Student: The target is a type II toxin-antitoxin system RelE/ParE family toxin from Aquidulcibacter: MLILPHMKRLDFQLSEVAIEELSAIQDQLWQVRPGCDVLFTEQLESVIDRLRLFPESGEAKPDLMAGIRAVPLWQYMIFYRVAEDFLIIEHVIHGARDIEALI

The starting binder is an antibody Fv: VH: EVQLVQSGAEVKKPGESLKISCKGSGYDFTVDYTGWVRQMPGKGLEWMGIIILSSGSTRYSPSFQGQVTISADKSITTAYLQWSSLKASDTAMYYCARTKLLRPYRLTHWGQGTLVTVSS VL: DIVMTQTPLSSPVTLGQPASISCRSSQSLEYIYGTTLLYWLQQRPGQPPRLLIYEASKRFSGVPDRFSGSGAGTDFTLKISRVEAEDVGVYYCMQALGGSITFGGGTKVEIK

Backbone model:
Amino acid sequence: MLILPHMKRLDFQLSEVAIEELSAIQDQLWQVRPGCDVLFTEQLESVIDRLRLFPESGEAKPDLMAGIRAVPLWQYMIFYRVAEDFLIIEHVIHGARDIEALI
Amino acid sequence: EVQLVQSGAEVKKPGESLKISCKGSGYDFTVDYTGWVRQMPGKGLEWMGIIILSSGSTRYSPSFQGQVTISADKSITTAYLQWSSLKASDTAMYYCARTKLLRPYRLTHWGQGTLVTVSS
Amino acid sequence: DIVMTQTPLSSPVTLGQPASISCRSSQSLEYIYGTTLLYWLQQRPGQPPRLLIYEASKRFSGVPDRFSGSGAGTDFTLKISRVEAEDVGVYYCMQALGGSITFGGGTKVEIK
Repeated sequence: MLILPHMKRLDFQLSEVAIEELSAIQDQLWQVRPGCDVLFTEQLESVIDRLRLFPESGEAKPDLMAGIRAVPLWQYMIFYRVAEDFLIIEHVIHGARDIEALI
Repeated sequence: EVQLVQSGAEVKKPGESLKISCKGSGYDFTVDYTGWVRQMPGKGLEWMGIIILSSGSTRYSPSFQGQVTISADKSITTAYLQWSSLKASDTAMYYCARTKLLRPYRLTHWGQGTLVTVSS
Repeated sequence: DIVMTQTPLSSPVTLGQPASISCRSSQSLEYIYGTTLLYWLQQRPGQPPRLLIYEASKRFSGVPDRFSGSGAGTDFTLKISRVEAEDVGVYYCMQALGGSITFGGGTKVEIK
């Protein structure tokens, strides 16, 4: 990844809930088609790397939670926020239509 | 610094049970996959399976499904490999290896190995 | 299962000379988005394996630039541009596509 010398790349964390959600998604994808879990996860890493450089690139969702933003990946939505120097992945949820009940 | 420390060498007889361990230290092991690799004497590497430490979910290689049990204790960042009844053909070096949840199968850290010898 | 075939089985090399190790998979290791799930490992005598190359061509952190990986589809190569004494060991290719990991049989690099 090419990074300009003066750009700051945030550290990142996964919430405990996001870890559980990702593990379940990976298991589901592996059961449907082994290999899709790896492909999804590599694309998720790429999304996270982009957000670490450009944390305001996702759509703000203040009606769900103050400071939260979202980006799509496949049929999932990745919810995140910035706290100090950390990008925090709060949720990875299938489709936006169930999100209010799950957050 | 991330480290994987495996339990010590074992000398066993056929039919005995065995559980060997792989303890991780360093940051964030709750988001890690731990894999097991067998290396029979003078032979190459064989994939046995993985466990996701956070959930306890396991995935076995077809050759090892039903032959071993992979488990973990998340509270002490330790994965286990277990046999209910050892065979002489289980004589091998067993390695654990770590991969991150976000980079599956990129085996970045390896344990020192546990030599298991099964003989009459 | 994807079968991984390595050649040669043994590669005796004079110090400072190049070595080239071939790995062939029974199926393509390309994903639709261009990621290749092909890895190279090194196992020095008496040591656990260590990661050298991921995604067919990317050097892992701390791996000297005399190691390079190349290839696509089903044919992959690990090259050591100038073999050093510390490079003695067995090299394995590994694939992670299709839900089951398989290794090549290994190539022993030794100094003649």

Where do they meet?

Tutor: Mainly along the target's helical stretches I19 to W30 and C36 to I48, with the loop between them and the strand residues F12 and L14. Numbering is sequential along each chain; binder residues carry VH or VL, and unmarked residues are the target's. All the complexes are modelled, so every binding outcome is a prediction rather than a measurement.

Student: The starting design is our reference. VH I52 grazes S23 and D27, while VH L101 rests against L22 and Q26. Does VH I52->Q/VH L101->I leave binding intact?

Tutor: Yes, and it greatly improves predicted binding, making this mutant the reference. VH Q52 hydrogen-bonds to S23 and Q26. VH I101 retains a backbone hydrogen bond to Q26 and lies against I19, L22 and S23. Both plausibly suit this partly polar, partly hydrophobic helix, but their contributions cannot be separated.

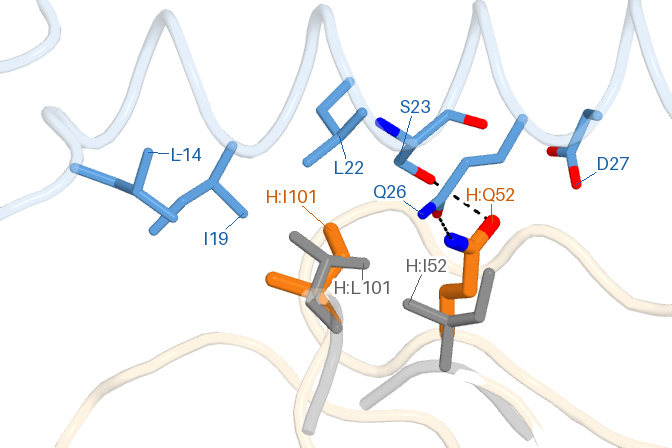
VH I52->Q/VH L101->I near I19, L22, S23 and Q26, with old side chains gray, new ones orange and target residues blue. Throughout, dashed lines are the polar contacts of just the one model drawn; the text goes by what most predictions agree on, which may be fewer bonds.

Student: VH Y33, in CDR-H1, leans on Q26 and hydrogen-bonds to it. Would you keep VH Y33->M or drop it?

Tutor: Drop it; predicted binding suffers badly. The mutant cannot be placed reliably, so its contacts are unknown. Methionine has neither the ring nor the hydroxyl that probably secures Q26.

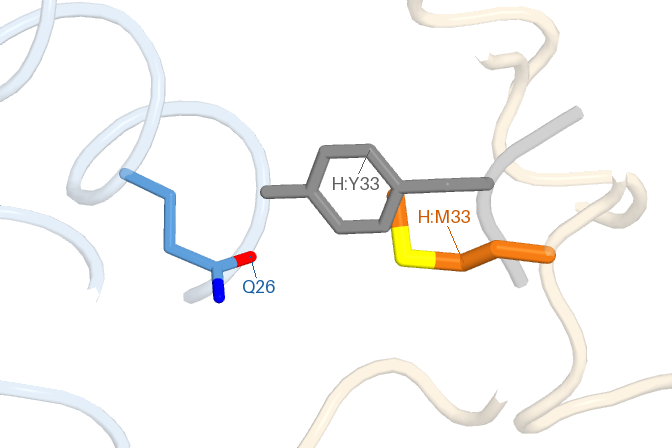
VH Y33->M beside Q26.

Student: VL Y31, in CDR-L1, covers R33, G35, C36 and L39, hydrogen-bonding to R33 and the C36 backbone. Is binding better after VL Y31->F, or not?

Tutor: Better, yes, in the prediction, and this becomes the reference. Phenylalanine covers the same residues without those hydrogen bonds. The ring seems to be what matters, and the hydroxyl may not repay the cost of shedding its water.

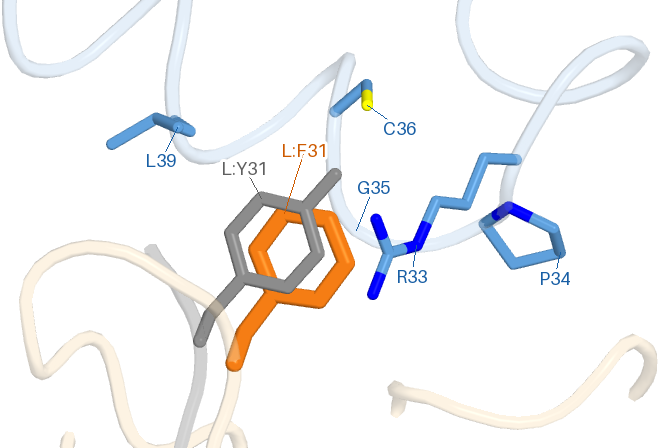
VL Y31->F with R33, G35, C36 and L39.

Student: VH Y33 hydrogen-bonds to Q26, and VH Q52 to S23 and Q26. Claim: VH Y33->W/VH Q52->N and the reference bind about equally. True or false?

Tutor: False; the mutant is predicted to bind worse. Tryptophan only brushes Q26 and D27, and the shorter asparagine bonds to S23 alone. Both positions lose their hydrogen bond to Q26, which probably explains the decline.

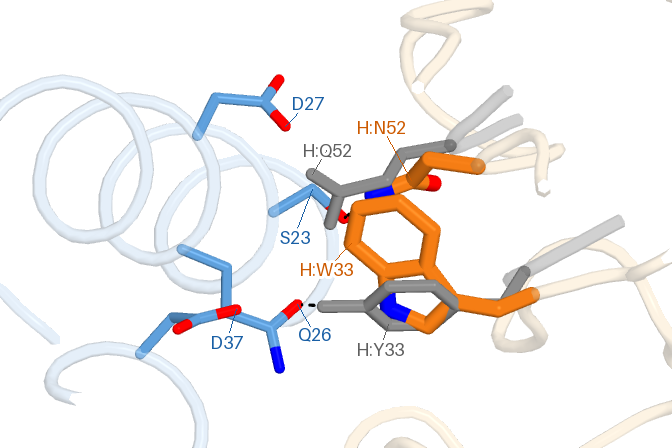
VH Y33->W/VH Q52->N near S23, Q26 and D27.

Student: VH I101 sits against I19, L22 and S23, and VL Y33 against L39. Does VH I101->L/VL Y33->D leave binding intact?

Tutor: No, it severely impairs computed binding. Leucine keeps I19 and the backbone bond to Q26 but loses L22 and S23, while aspartate finds no lasting contact. Poorer hydrophobic packing at either position could be responsible.

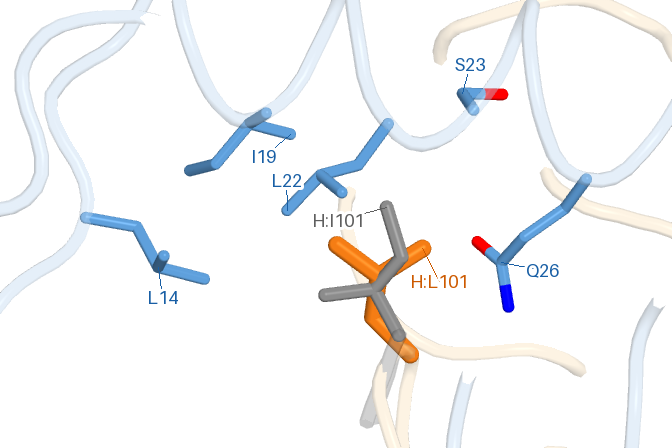
VH I101->L among I19, L22, S23 and Q26.

Student: VH L102, in CDR-H3, reaches F12, L14 and T41, and VL L37 touches V38. Would you keep VH L102->T/VL L37->V or drop it?

Tutor: Drop it; modelled binding suffers. Threonine merely skims L14, T41 and E45, and valine skims V38 and E42. Both look too short to replace the leucines, and threonine also brings polarity to a hydrophobic patch.

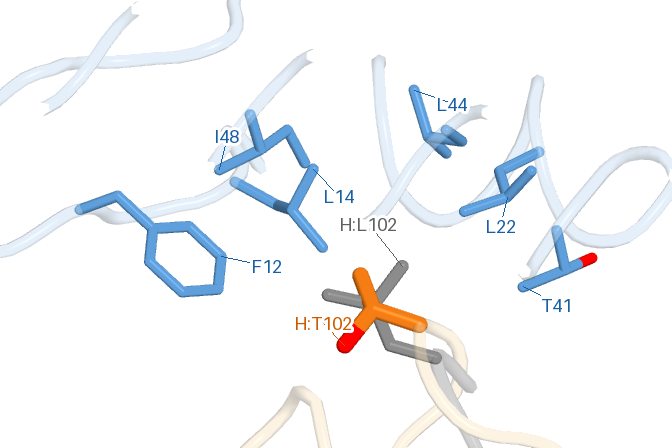
VH L102->T facing F12, L14, T41, L44 and I48.

Student: VH R103 forms a salt bridge with E45, and VL T35 hydrogen-bonds to E42. Is binding better after VH R103->K/VL T35->L, or not?

Tutor: Better, yes, as computed, so both enter the reference. Lysine preserves the E45 bridge, leucine settles against V38 and L39, and VH R106 gains a salt bridge with E42. The added packing and charge pairing may both help, though neither replacement is tested alone.

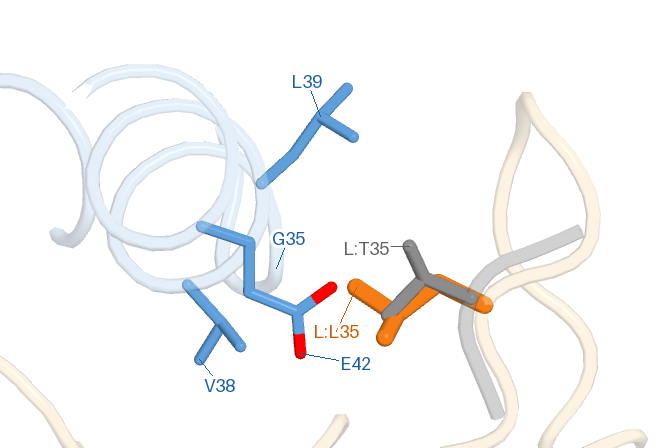
VL T35->L near V38, L39 and E42.

Student: Take that bridge between VH R106 and E42. Claim: VH R106->K and the reference bind about equally. True or false?

Tutor: False; predicted binding is worse. Lysine holds no steady contact, and nearby CDR-H3 residues lose packing against S23, T41 and I48. Charge alone seems insufficient here; arginine's reach and broad guanidinium group probably matter.

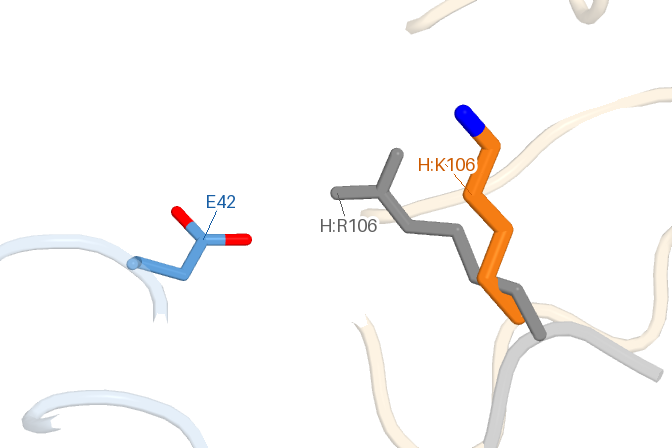
VH R106->K beside E42.

Student: VH D28, in CDR-H1, has no consistent contact with the target. Does VH D28->N leave binding intact?

Tutor: Yes, essentially untouched in the prediction, and the reference stays. Asparagine finds no partner either, so the charge here probably matters little.

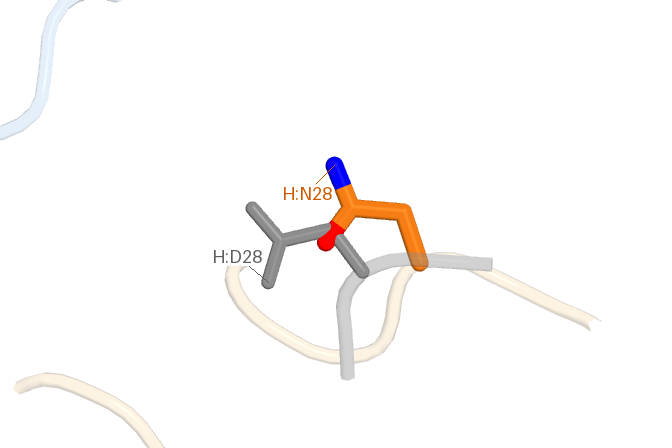
VH D28->N, with no target residue close enough to draw.

Student: VH T30 grazes I19, and VL I32 rests on L39. Would you keep VH T30->L/VL I32->E or drop it?

Tutor: Either way; expected binding hardly shifts, so the reference stands. Leucine still only grazes I19. Glutamate trades the L39 contact for a salt bridge with R33, perhaps an even exchange, since charged groups pay to leave water.

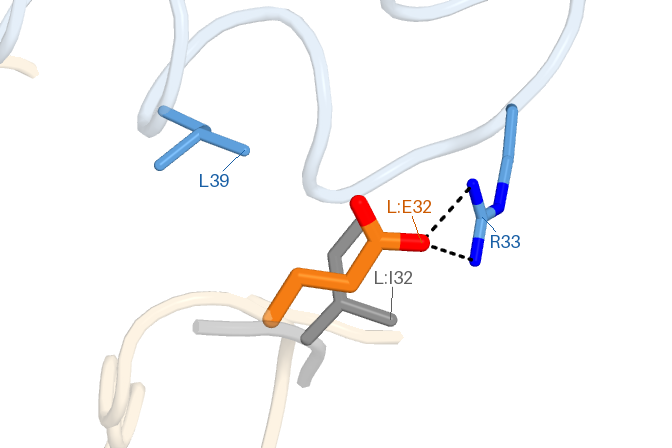
VL I32->E with R33 and L39.

Student: So VL I32 still rests on L39, while VL L97, in CDR-L3, brushes P34 and G35. Is binding better after VL I32->E/VL L97->G, or not?

Tutor: Not better; predicted binding is about unchanged, and neither is adopted. Glutamate bridges to R33 and keeps L39, and glycine stays marginal. VL F31 gains P34 but loses C36 and L39, which may offset the bridge.

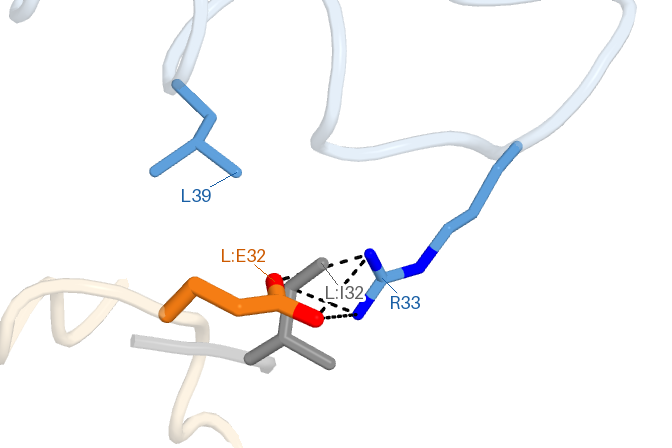
VL I32->E near R33 and L39.

Student: VL L35 lies against V38 and L39, with VL L97 still skimming P34 and G35. Claim: VL L35->Y/VL L97->I and the reference bind about equally. True or false?

Tutor: False; the mutant is computed to bind worse. Tyrosine contacts L39 and E42 but gives up V38, isoleucine remains peripheral, and VH Y105 loses its hydrogen bond to D37. The ring may fit poorly beside V38, although the paired replacement could contribute.

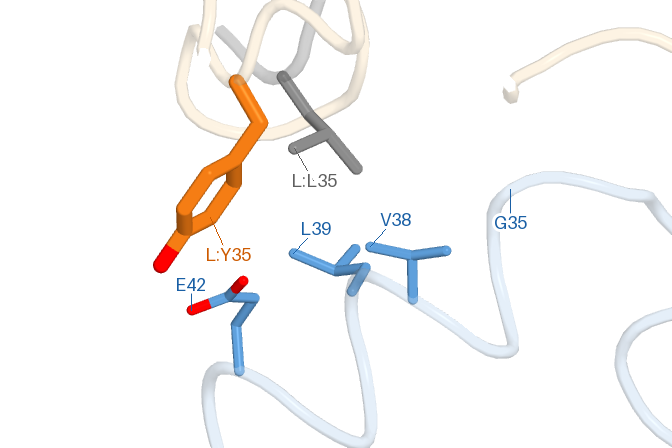
VL L35->Y alongside V38, L39 and E42.

Student: VH S54 lightly touches I19 and E20, and VH L102 nestles among F12, L14, L44 and I48. Does VH S54->D/VH L102->R leave binding intact?

Tutor: No, it sharply impairs predicted binding, and no trustworthy arrangement of the complex emerges. Arginine would push a charge into a hydrophobic pocket, and aspartate could repel E20, but both explanations are inferences.

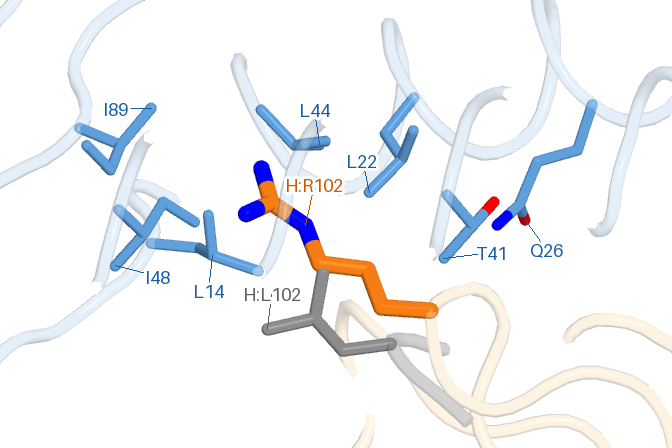
VH L102->R near L14, L22, L44 and I48, with the mutant laid onto the reference's pose.

Student: VL F31 covers R33, G35, C36 and L39, and VL L37 meets V38. Would you keep VL F31->V/VL L37->S or drop it?

Tutor: Drop it; binding is expected to suffer. Valine retains only L39, and serine makes no stable contact. The smaller side chains probably leave too much of this surface uncovered.

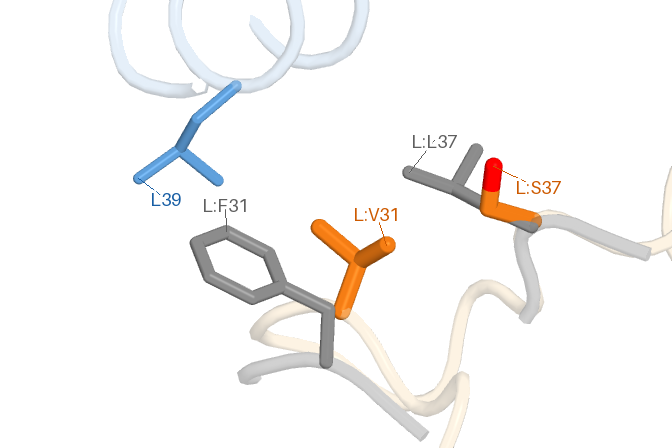
VL F31->V/VL L37->S with L39, the reference laid onto the mutant's pose.

Student: VH T30 only just reaches I19. Is binding better after VH T30->L alone, or not?

Tutor: Not better; modelled binding is about the same, so the reference keeps threonine. Leucine is just as marginal against I19, suggesting that this position is poorly placed to use a larger hydrophobic group.

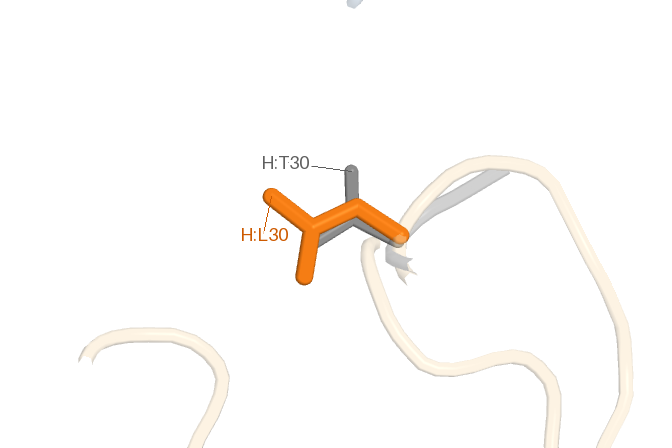
VH T30->L, with no target residue near enough to show.

Student: VH L102 contacts F12, L14, L44 and I48, and VL F31 spans R33, G35, C36 and L39. Claim: VH L102->I/VL F31->L and the reference bind about equally. True or false?

Tutor: False; the prediction is weaker binding. Isoleucine keeps only L44, and the new VL leucine only G35. Both remain hydrophobic, so shape probably matters at one or both positions.

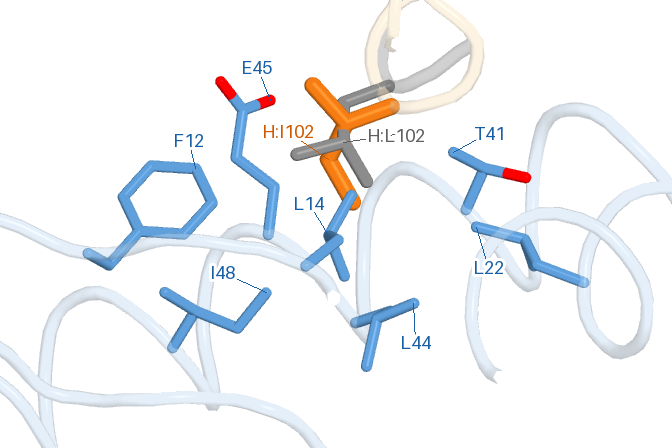
VH L102->I amid F12, L14, L44 and I48.

Student: In the current reference, VH Q52 simply rests against S23, and VL L97 grazes P34 and G35. Does VH Q52->L/VL L97->A leave binding intact?

Tutor: Yes, predicted binding is essentially untouched, and the reference remains. Leucine lies against I19, while alanine brushes P34. VH Y33 gains a hydrogen bond to S23 as VH S55 loses one. Glutamine therefore seems dispensable here, perhaps because the contacts rearrange to compensate.

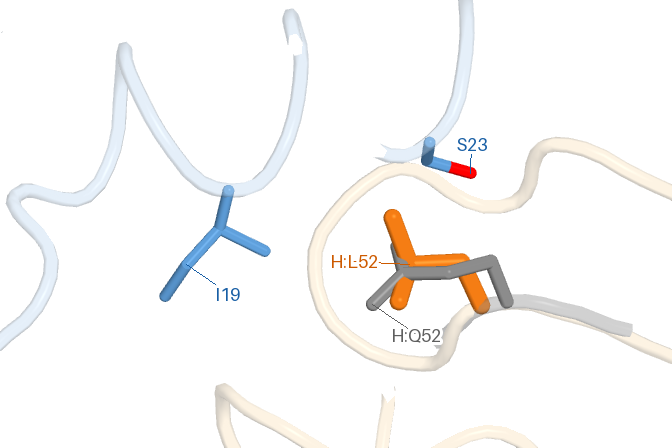
VH Q52->L near I19 and S23.

Student: Again VH Q52 touches S23, and VL F31 covers R33, G35, C36 and L39. Would you keep VH Q52->W/VL F31->H or drop it?

Tutor: Drop it; computed binding suffers. Tryptophan spreads over S23, Q26 and D27 and hydrogen-bonds to Q26, but VH Y33 loses its own bond there, and VH R59 loses its salt bridge with D37. The more polar histidine holds no steady contact. These losses probably outweigh what tryptophan adds.

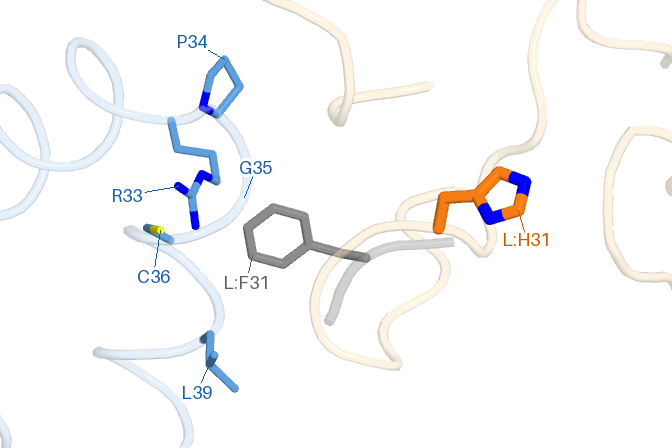
VL F31->H with R33, G35, C36 and L39.

Student: Which design comes out best overall?

Tutor: The one carrying VH I52->Q/VH L101->I/VH R103->K/VL Y31->F/VL T35->L. Its interface is modelled with confidence, and it is predicted to bind far better than the start: VH: EVQLVQSGAEVKKPGESLKISCKGSGYDFTVDYTGWVRQMPGKGLEWMGIIQLSSGSTRYSPSFQGQVTISADKSITTAYLQWSSLKASDTAMYYCARTKILKPYRLTHWGQGTLVTVSS VL: DIVMTQTPLSSPVTLGQPASISCRSSQSLEFIYGLTLLYWLQQRPGQPPRLLIYEASKRFSGVPDRFSGSGAGTDFTLKISRVEAEDVGVYYCMQALGGSITFGGGTKVEIK

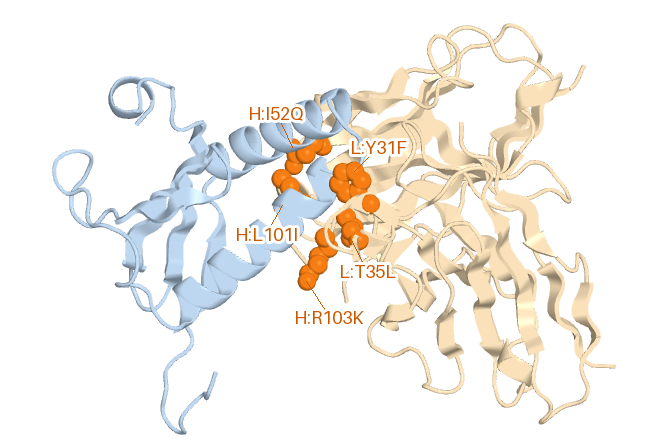
The whole final complex, target pale blue and binder pale orange, with side chains that differ from the start as orange spheres.

Student: What does this target want from a binder?

Tutor: The predictions favor closely fitted hydrophobic side chains: VH I101 against I19 and L22, VH L102 in the pocket of F12, L14, L44 and I48, VL F31 over the stretch from R33 to L39, and VL L35 and VL L37 around V38. Much of that evidence comes from paired replacements, so individual shares are uncertain.

Around this packing, they favor VH Y33 hydrogen-bonding to Q26 and positive charges facing the target's acids: VH R106 at E42, VH K103 at E45, and the unvaried VH R59 at D27 and D37. VH position 52 accepts glutamine or leucine, while VH positions 28 and 30 and VL positions 32 and 97 appear tolerant but offer no clear gain.

They argue against shrinking, reshaping or charging the main hydrophobic contacts, giving up the VH tyrosine's bond to Q26, or assuming that lysine can always stand in for arginine.